# Substitutions in a minibinder against adenine phosphoribosyltransferase

The target is adenine phosphoribosyltransferase: MFKLDLKRFIRDIPDFPQKGIVFRDITPLLRNQEAFKEAIDRMCELVFDREFDLVVAPEARGFILGAAMAYKLGKGFVPVRKPGKLPYKTVYEEYQLEYGTEQLHIHEDAIEKGQKVLIVDDVLATGGTAEALIRLVKKLGGEVVSLAFLVELSYLEPRKRLEGYDVKTLIVY

The starting binder: SKEEQLAKLKLKMELIVIEALYDKKNQRDSNEPGGGLTPAQRAKYSSIFDKATAAYEKRKAEILQ

The predicted pose of the binder on its target:
């Protein structure tokens, strides 16, 4: 089978939002039939040797990858959202931006104690969101067996915040 | 050295801006189909970008003096 160079499907937008910053846009990968299929297949391969019950992913781009992986692997899917977006009872965790905090919410009954969880998101940048997702899973009594990301911005050293966890990434910058 | 200080300063600015940038995009997507960011949310992210850039430029000038 002939594998695509998936990095070629990531659009680099230089000087956005500020001079000297490069934004990595994944939408060309998502819209391309072959690239999207291969990305999902290869992300599933990264976690093939792990046993888990649920995929947990944050909105909105994490839903795309996480739901596709959960379907392919035959697992349940659990959404994590910004405040006010999940009706019914939720618990939350905070993560820090430099000049403020943000919250991520999950349904209080989304994970049963002892369930094993794969966390999925599109981009591992600073690790802040990933840390909050880990705390959220643990708050409900779940066990994080791995984290999988389509893109890693390794020069931001996000893995330092995730020591002790199995972190899988597909496209590395 | 000045080169090392400038490199670390730039990385600090990049961390702040990139983290806020991806959060901004997630917030915009979260607000759909409701029309994207609210004015308050837009102002929040713009403020983060502006403060990070201003702090970077101020400290850069001090290092180069």
């Amino acid at each position: 089978m002939f594998k695509l160079d998936l990095k070629r499907f990531i659009r680099d937008i230089p000087d956005f939002p500020q001079k000297g910053i490069v934004f990595r846009d994944i939408t060309p990968l998502l819209r391309n039939q072959e690239a999207f299929k291969e990305a999902i297949d290869r992300m599933c391969e990264l976690v093939f040797d792990r046993e888990f019950d649920l995929v947990v992913a944050p909105e909105a781009r994490g839903f795309i990858l996480g739901a596709a992986m959960a379907y392919k692997l035959g697992k349940g899917f659990v959404p994590v959202r910004k405040p006010g977006k999940l009706p019914y009872k939720t618990v939350y965790e905070e993560y820090q931006l430099e000049y403020g905090t943000e919250q991520l919410h999950i349904h209080e009954d989304a994970i049963e104690k002892g369930q094993k969880v794969l966390i999925v998101d599109d981009v591992l940048a600073t690790g802040g969101t990933a840390e909050a997702l880990i705390r959220l899973v643990k708050k409900l009594g779940g066990e994080v067996v791995s984290l999988a990301f389509l893109v890693e911005l390794s020069y931001l050293e996000p893995r330092k915040r995730l020591e002790g966890y199995d972190v899988k990434t597909l496209i590395v910058y | 050295s000045k080169e090392e200080q400038l490199a670390k300063l730039k990385l600090k600015m990049e961390l702040i801006v990139i983290e806020a940038l991806y959060d901004k995009k997630n917030q915009r997507d979260s607000n759909e189909p409701g029309g994207g960011l609210t004015p308050a949310q837009r102002a929040k992210y713009s403020s983060i970008f502006d403060k990070a850039t201003a702090a970077y430029e101020k400290r850069k000038a001090e290092i180069l003096q």

All structures and binding effects here are computed, not measured, and may be mistaken.

Round 1. The binder substitutions L21->Y/Y22->N give a far poorer predicted binder than the starting design, which remains the reference, the best design so far. Both positions lie in the binder's first helix, where L21 rests on target F16, P17 and F23, and Y22 on target F23, V123 and A125. The variant cannot be placed reliably. Crowding at one position or lost hydrophobic surface at the other could be responsible.

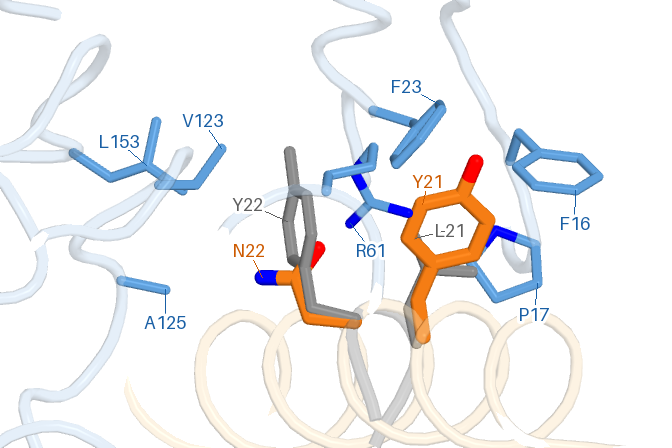
L21->Y/Y22->N overlaid on the reference pose, with old side chains gray, new ones orange and target residues, including F16, F23 and V123, blue. The close-ups each come from a single predicted structure, whose polar contacts are dashed; the discussion ignores those that don't recur across predictions.

Round 2. With K25->L/I48->F, predicted affinity falls sharply. In the reference, binder K25 lies against target F23, and I48, in the binder's second helix, meets target Y99. Both replacements look reasonable beside aromatic rings, yet no dependable pose emerges, so contacts cannot explain the loss.

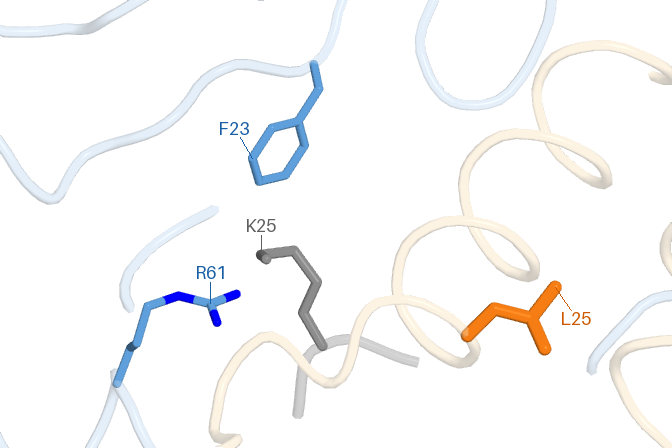
K25->L overlaid on the reference pose, beside target F23 and R61.

Round 3. N26->D/A52->G makes the design much less likely to bind, by the model. Binder N26 only grazes target E59, A60 and R61, and binder A52 brushes target Y99. The variant's placement is uncertain, but aspartate might repel target E59, and the flexible glycine might loosen the second helix.

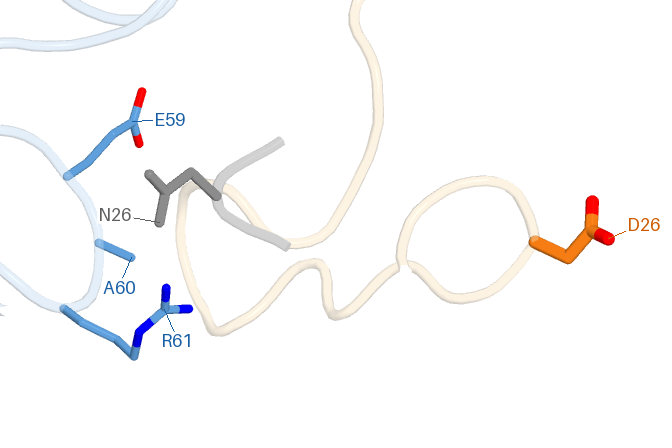
N26->D overlaid on the reference pose, near target E59, A60 and R61.

Round 4. M13->W/K25->E, both in the first helix, yields a better predicted binder and becomes the reference. Where methionine hardly reached target I21, the broad tryptophan ring covers G20 and I21. Binder E25 keeps the contact with target F23, adds F16, and hydrogen-bonds through its own backbone to target R61. Among shifts elsewhere, binder E19 gains a hydrogen bond to the backbone of target E98. Either substitution, or both, could account for the gain.

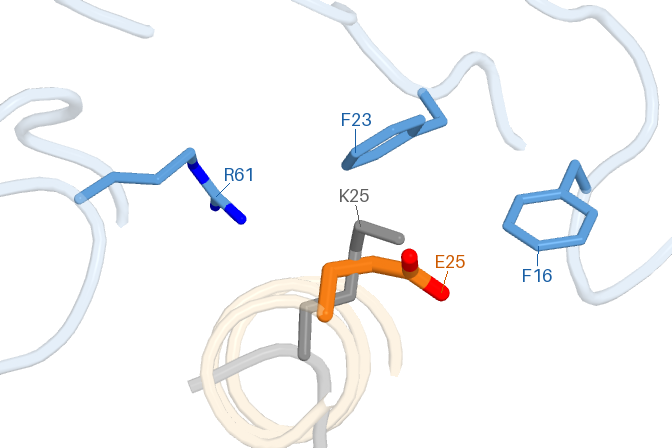
K25->E with target F16, F23 and R61.

Round 5. After E19->N, the modelled interface deteriorates. Binder E19, in the first helix, lies against target L97, Y99 and T126 and hydrogen-bonds to T126 and the E98 backbone. Asparagine holds on to T126 alone. The shorter, neutral side chain probably cannot bridge these separate stretches of the target.

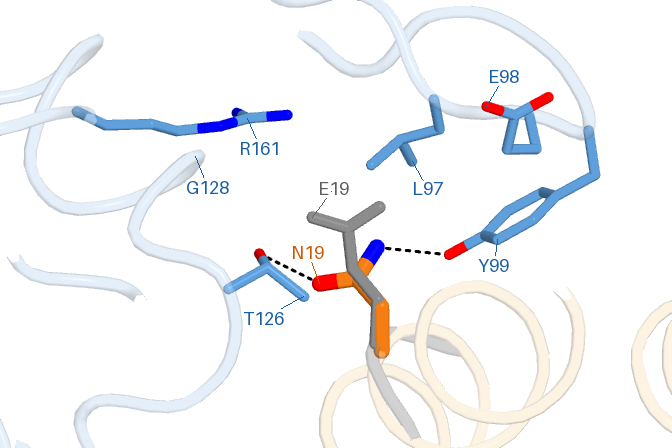
E19->N among target L97, E98, Y99 and T126.

Round 6. The pair E19->Y/Q27->Y lowers predicted affinity. Binder Y19 touches target Y95, L97, T126 and G128 but lacks the glutamate's hydrogen bonds, while binder Y27 settles against target K82, which glutamine scarcely reached. The extra packing seems not to repay the lost polar contacts, although the two effects cannot be separated.

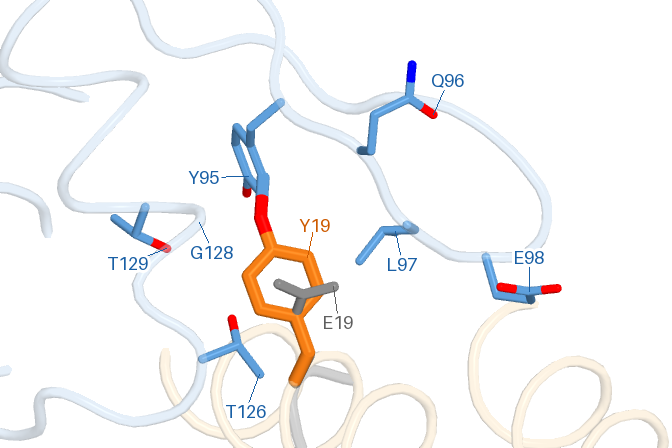
E19->Y near target Y95, L97, T126 and G128.

Round 7. E19->D/E25->L produces a poorer predicted binder. Binder D19 keeps the negative charge and the hydrogen bond to target T126, but no longer reaches target Y99 or the E98 backbone. Binder L25 lies against target F23 and R61, giving up F16 and the backbone hydrogen bond. Charge alone may be insufficient at position 19, though the leucine could share the blame.

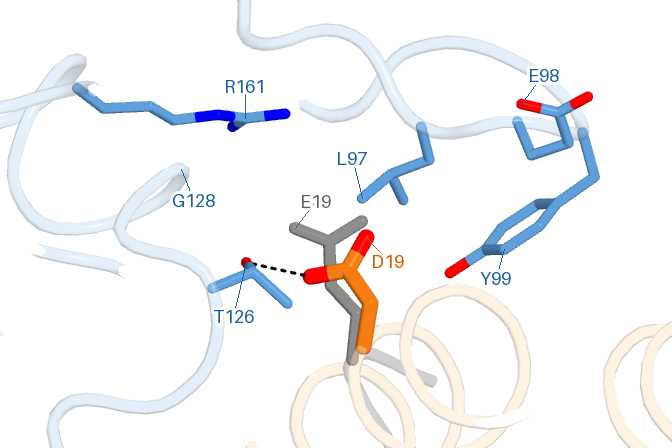
E19->D with target L97, E98, Y99 and T126.

Round 8. With N26->E, the design is less likely to bind, by the model. In the current reference, binder N26 touches target E59 and hydrogen-bonds to R61, including its backbone. Glutamate forms a salt bridge with target R61 and bonds to the A60 backbone, but also approaches the acidic target D122. Repulsion there may outweigh the salt bridge, so a new charge should be judged against all its neighbours.

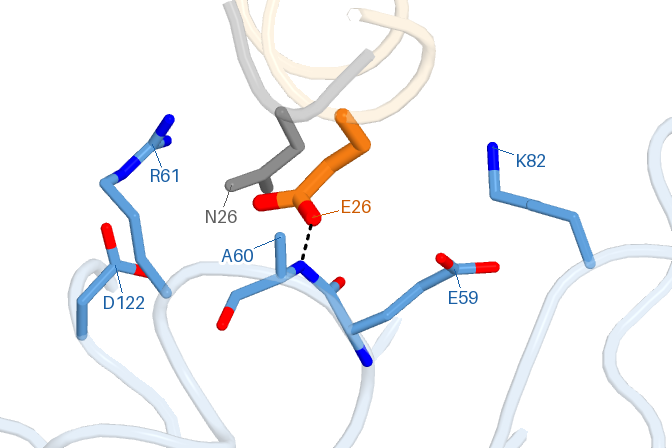
N26->E among target E59, A60, R61 and D122.

Round 9. E19->I causes a steep fall in predicted affinity, and the model finds no convincing arrangement of the complex. Isoleucine's branched, nonpolar side chain cannot supply the hydrogen bonds to target T126 and the E98 backbone. Taken with the asparagine, tyrosine and aspartate variants, this suggests that binder position 19 needs both glutamate's reach and its hydrogen-bond-accepting tip.

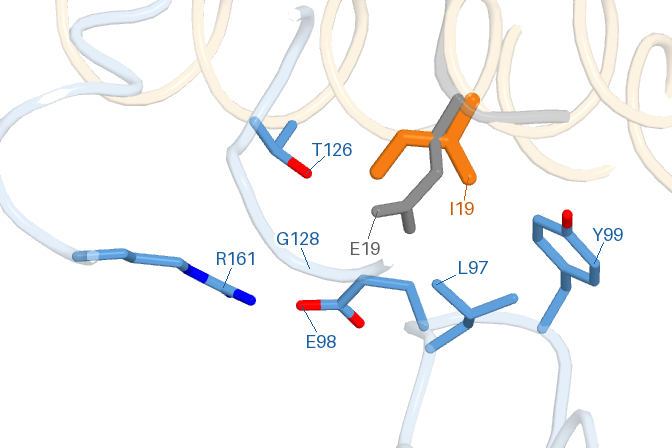
E19->I beside target L97, E98, Y99 and T126.

Round 10. W13->Y/I16->Y results in a far poorer predicted binder. In the reference, binder W13 covers target G20 and I21, and I16, one helical turn along, meets target E98. A smaller ring at 13 might cover less, or a bulkier residue at 16 might crowd the interface. Without a trustworthy pose, both remain guesses.

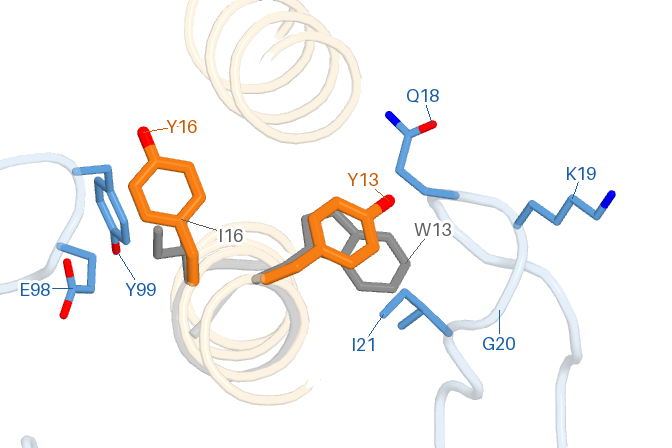
W13->Y/I16->Y near target G20, I21, E98 and Y99.

Round 11. On making Y22->Q, the modelled interface deteriorates. Binder Y22 sits among target F23, V123 and L153 and hydrogen-bonds to the backbone of target R24, whereas glutamine merely skims target V123 and A125. Tyrosine appears to suit this site because it combines a ring for the hydrophobic walls with a polar tip. That would also fit the loss in round 1.

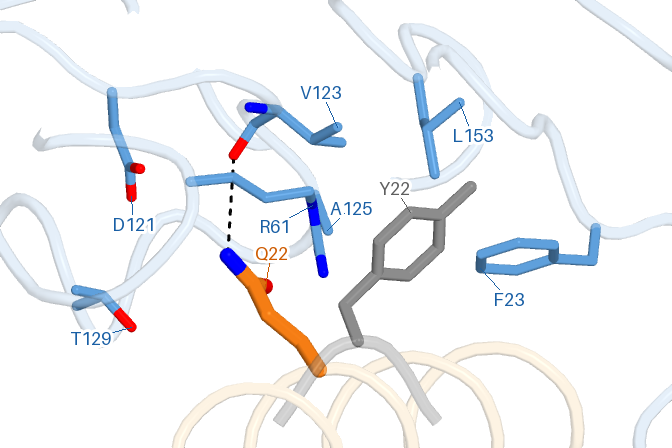
Y22->Q with target F23, V123, A125 and L153.

Round 12. E25->N leaves the design less likely to bind, by the model. Binder N25 still touches target F23 but loses F16 and the backbone-mediated bond to target R61. The neighbouring binder N26 also loses its bond to the R61 backbone. This single substitution shows that position 25 matters in the predictions, perhaps because glutamate helps seat this end of the helix.

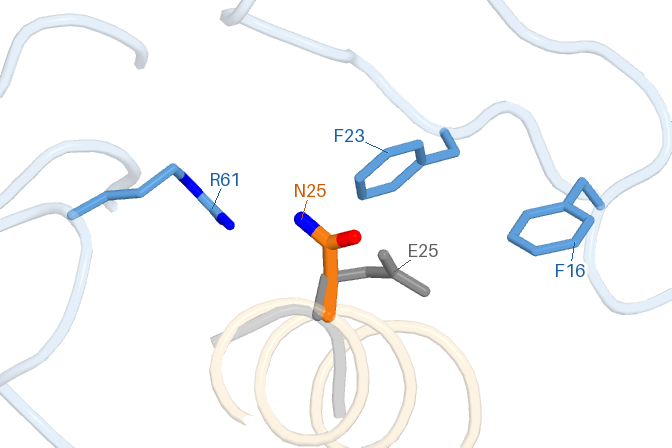
E25->N beside target F16, F23 and R61.

Round 13. With K24->M, predicted affinity rises, and the substitution joins W13 and E25 in the new reference. The lysine, in the binder's first helix, made only glancing contact with target F16, while methionine rests against it. A flexible, uncharged side chain suits a phenyl ring, which plausibly explains the gain. In the second helix, binder T53 also picks up a hydrogen bond to target Q18.

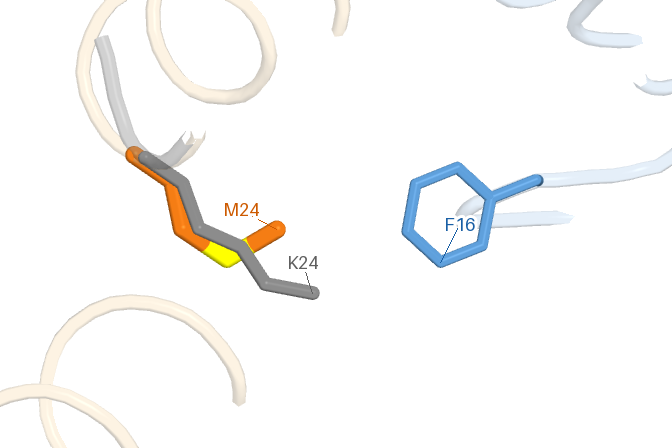
K24->M next to target F16.

Round 14. I16->L/K44->R gives a poorer predicted binder. Binder L16 touches target E98 as isoleucine did, and R44, in the binder's second helix, preserves the salt bridge to target E102. The contacts do not explain this result, and even conservative substitutions can carry a cost.

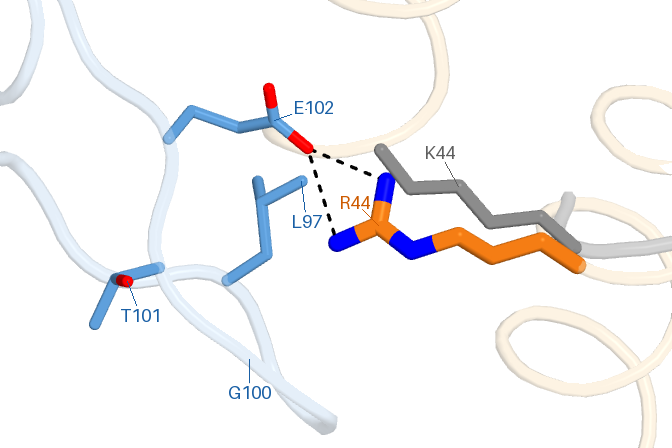
K44->R near target L97, G100, T101 and E102.

Round 15. N26->E, now made on the reference carrying M24, lowers predicted affinity again. Binder E26 retains asparagine's bond to the backbone of target A60 and turns the hydrogen bond with target R61 into a salt bridge, but again sits near target D122. The repeat supports the inference that an acid is unwelcome here, as does, more loosely, the aspartate of round 3.

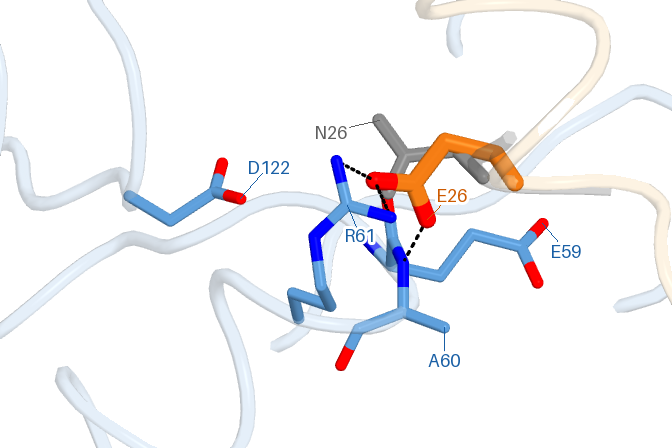
N26->E with target E59, A60, R61 and D122.

Round 16. With L15->K/I18->V, both in the first helix, the modelled interface improves, and the pair is kept. Binder K15 retains leucine's contacts with target T126 and L156 and also reaches E98. Lysine's long hydrocarbon stem can stand in for leucine, and its charge may suit the acidic neighbour, although no salt bridge is modelled. The smaller binder V18 keeps target I21 and L156 but lets go of Y155. Neither substitution is tested alone, so the credit cannot be assigned.

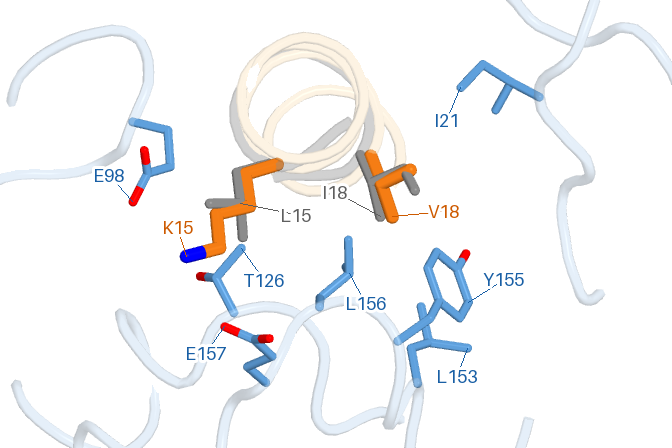
L15->K/I18->V among target I21, E98, T126, Y155 and L156.

The best design overall comes from round 16 and carries M13->W/L15->K/I18->V/K24->M/K25->E. It is a far better predicted binder than the start, and its interface is modelled with confidence.

Its sequence: SKEEQLAKLKLKWEKIVVEALYDMENQRDSNEPGGGLTPAQRAKYSSIFDKATAAYEKRKAEILQ

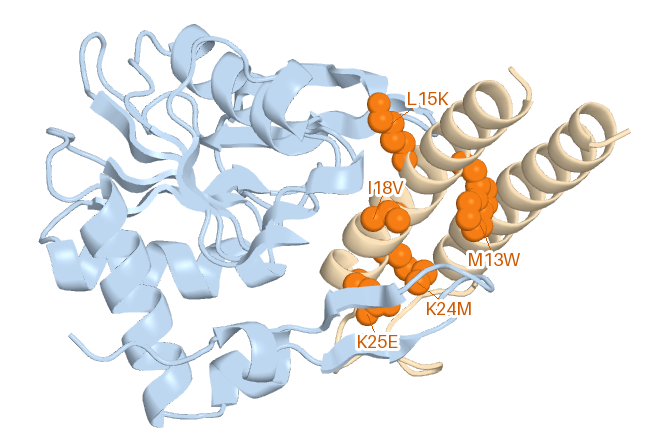
The final complex, with the target pale blue, the binder pale orange and side chains that differ from the start as orange spheres.

Against this target, the predictions favor a first helix that combines hydrophobic packing with well-placed hydrogen bonds. Single substitutions give the clearest evidence. They favor binder E19 to link target T126 with the E98 backbone, binder Y22 against target F23, V123 and L153, and binder M24 on target F16. Near target R61, glutamate is preferred at binder position 25 and neutral asparagine at 26.

Binder W13 on target I21, K15 beside target E98 and L156, and V18 against target I21 and L156 are supported only by paired substitutions. So is keeping binder I16 by target E98 and L21 on target F16, P17 and F23. The same caution applies in the second helix, to binder K44 at target E102 and I48 on target Y99. The predictions argue against shorter, aromatic or nonpolar replacements at binder position 19, an amide in place of the ring at 22, and an acid at 26, where the salt bridge comes with a nearby like charge.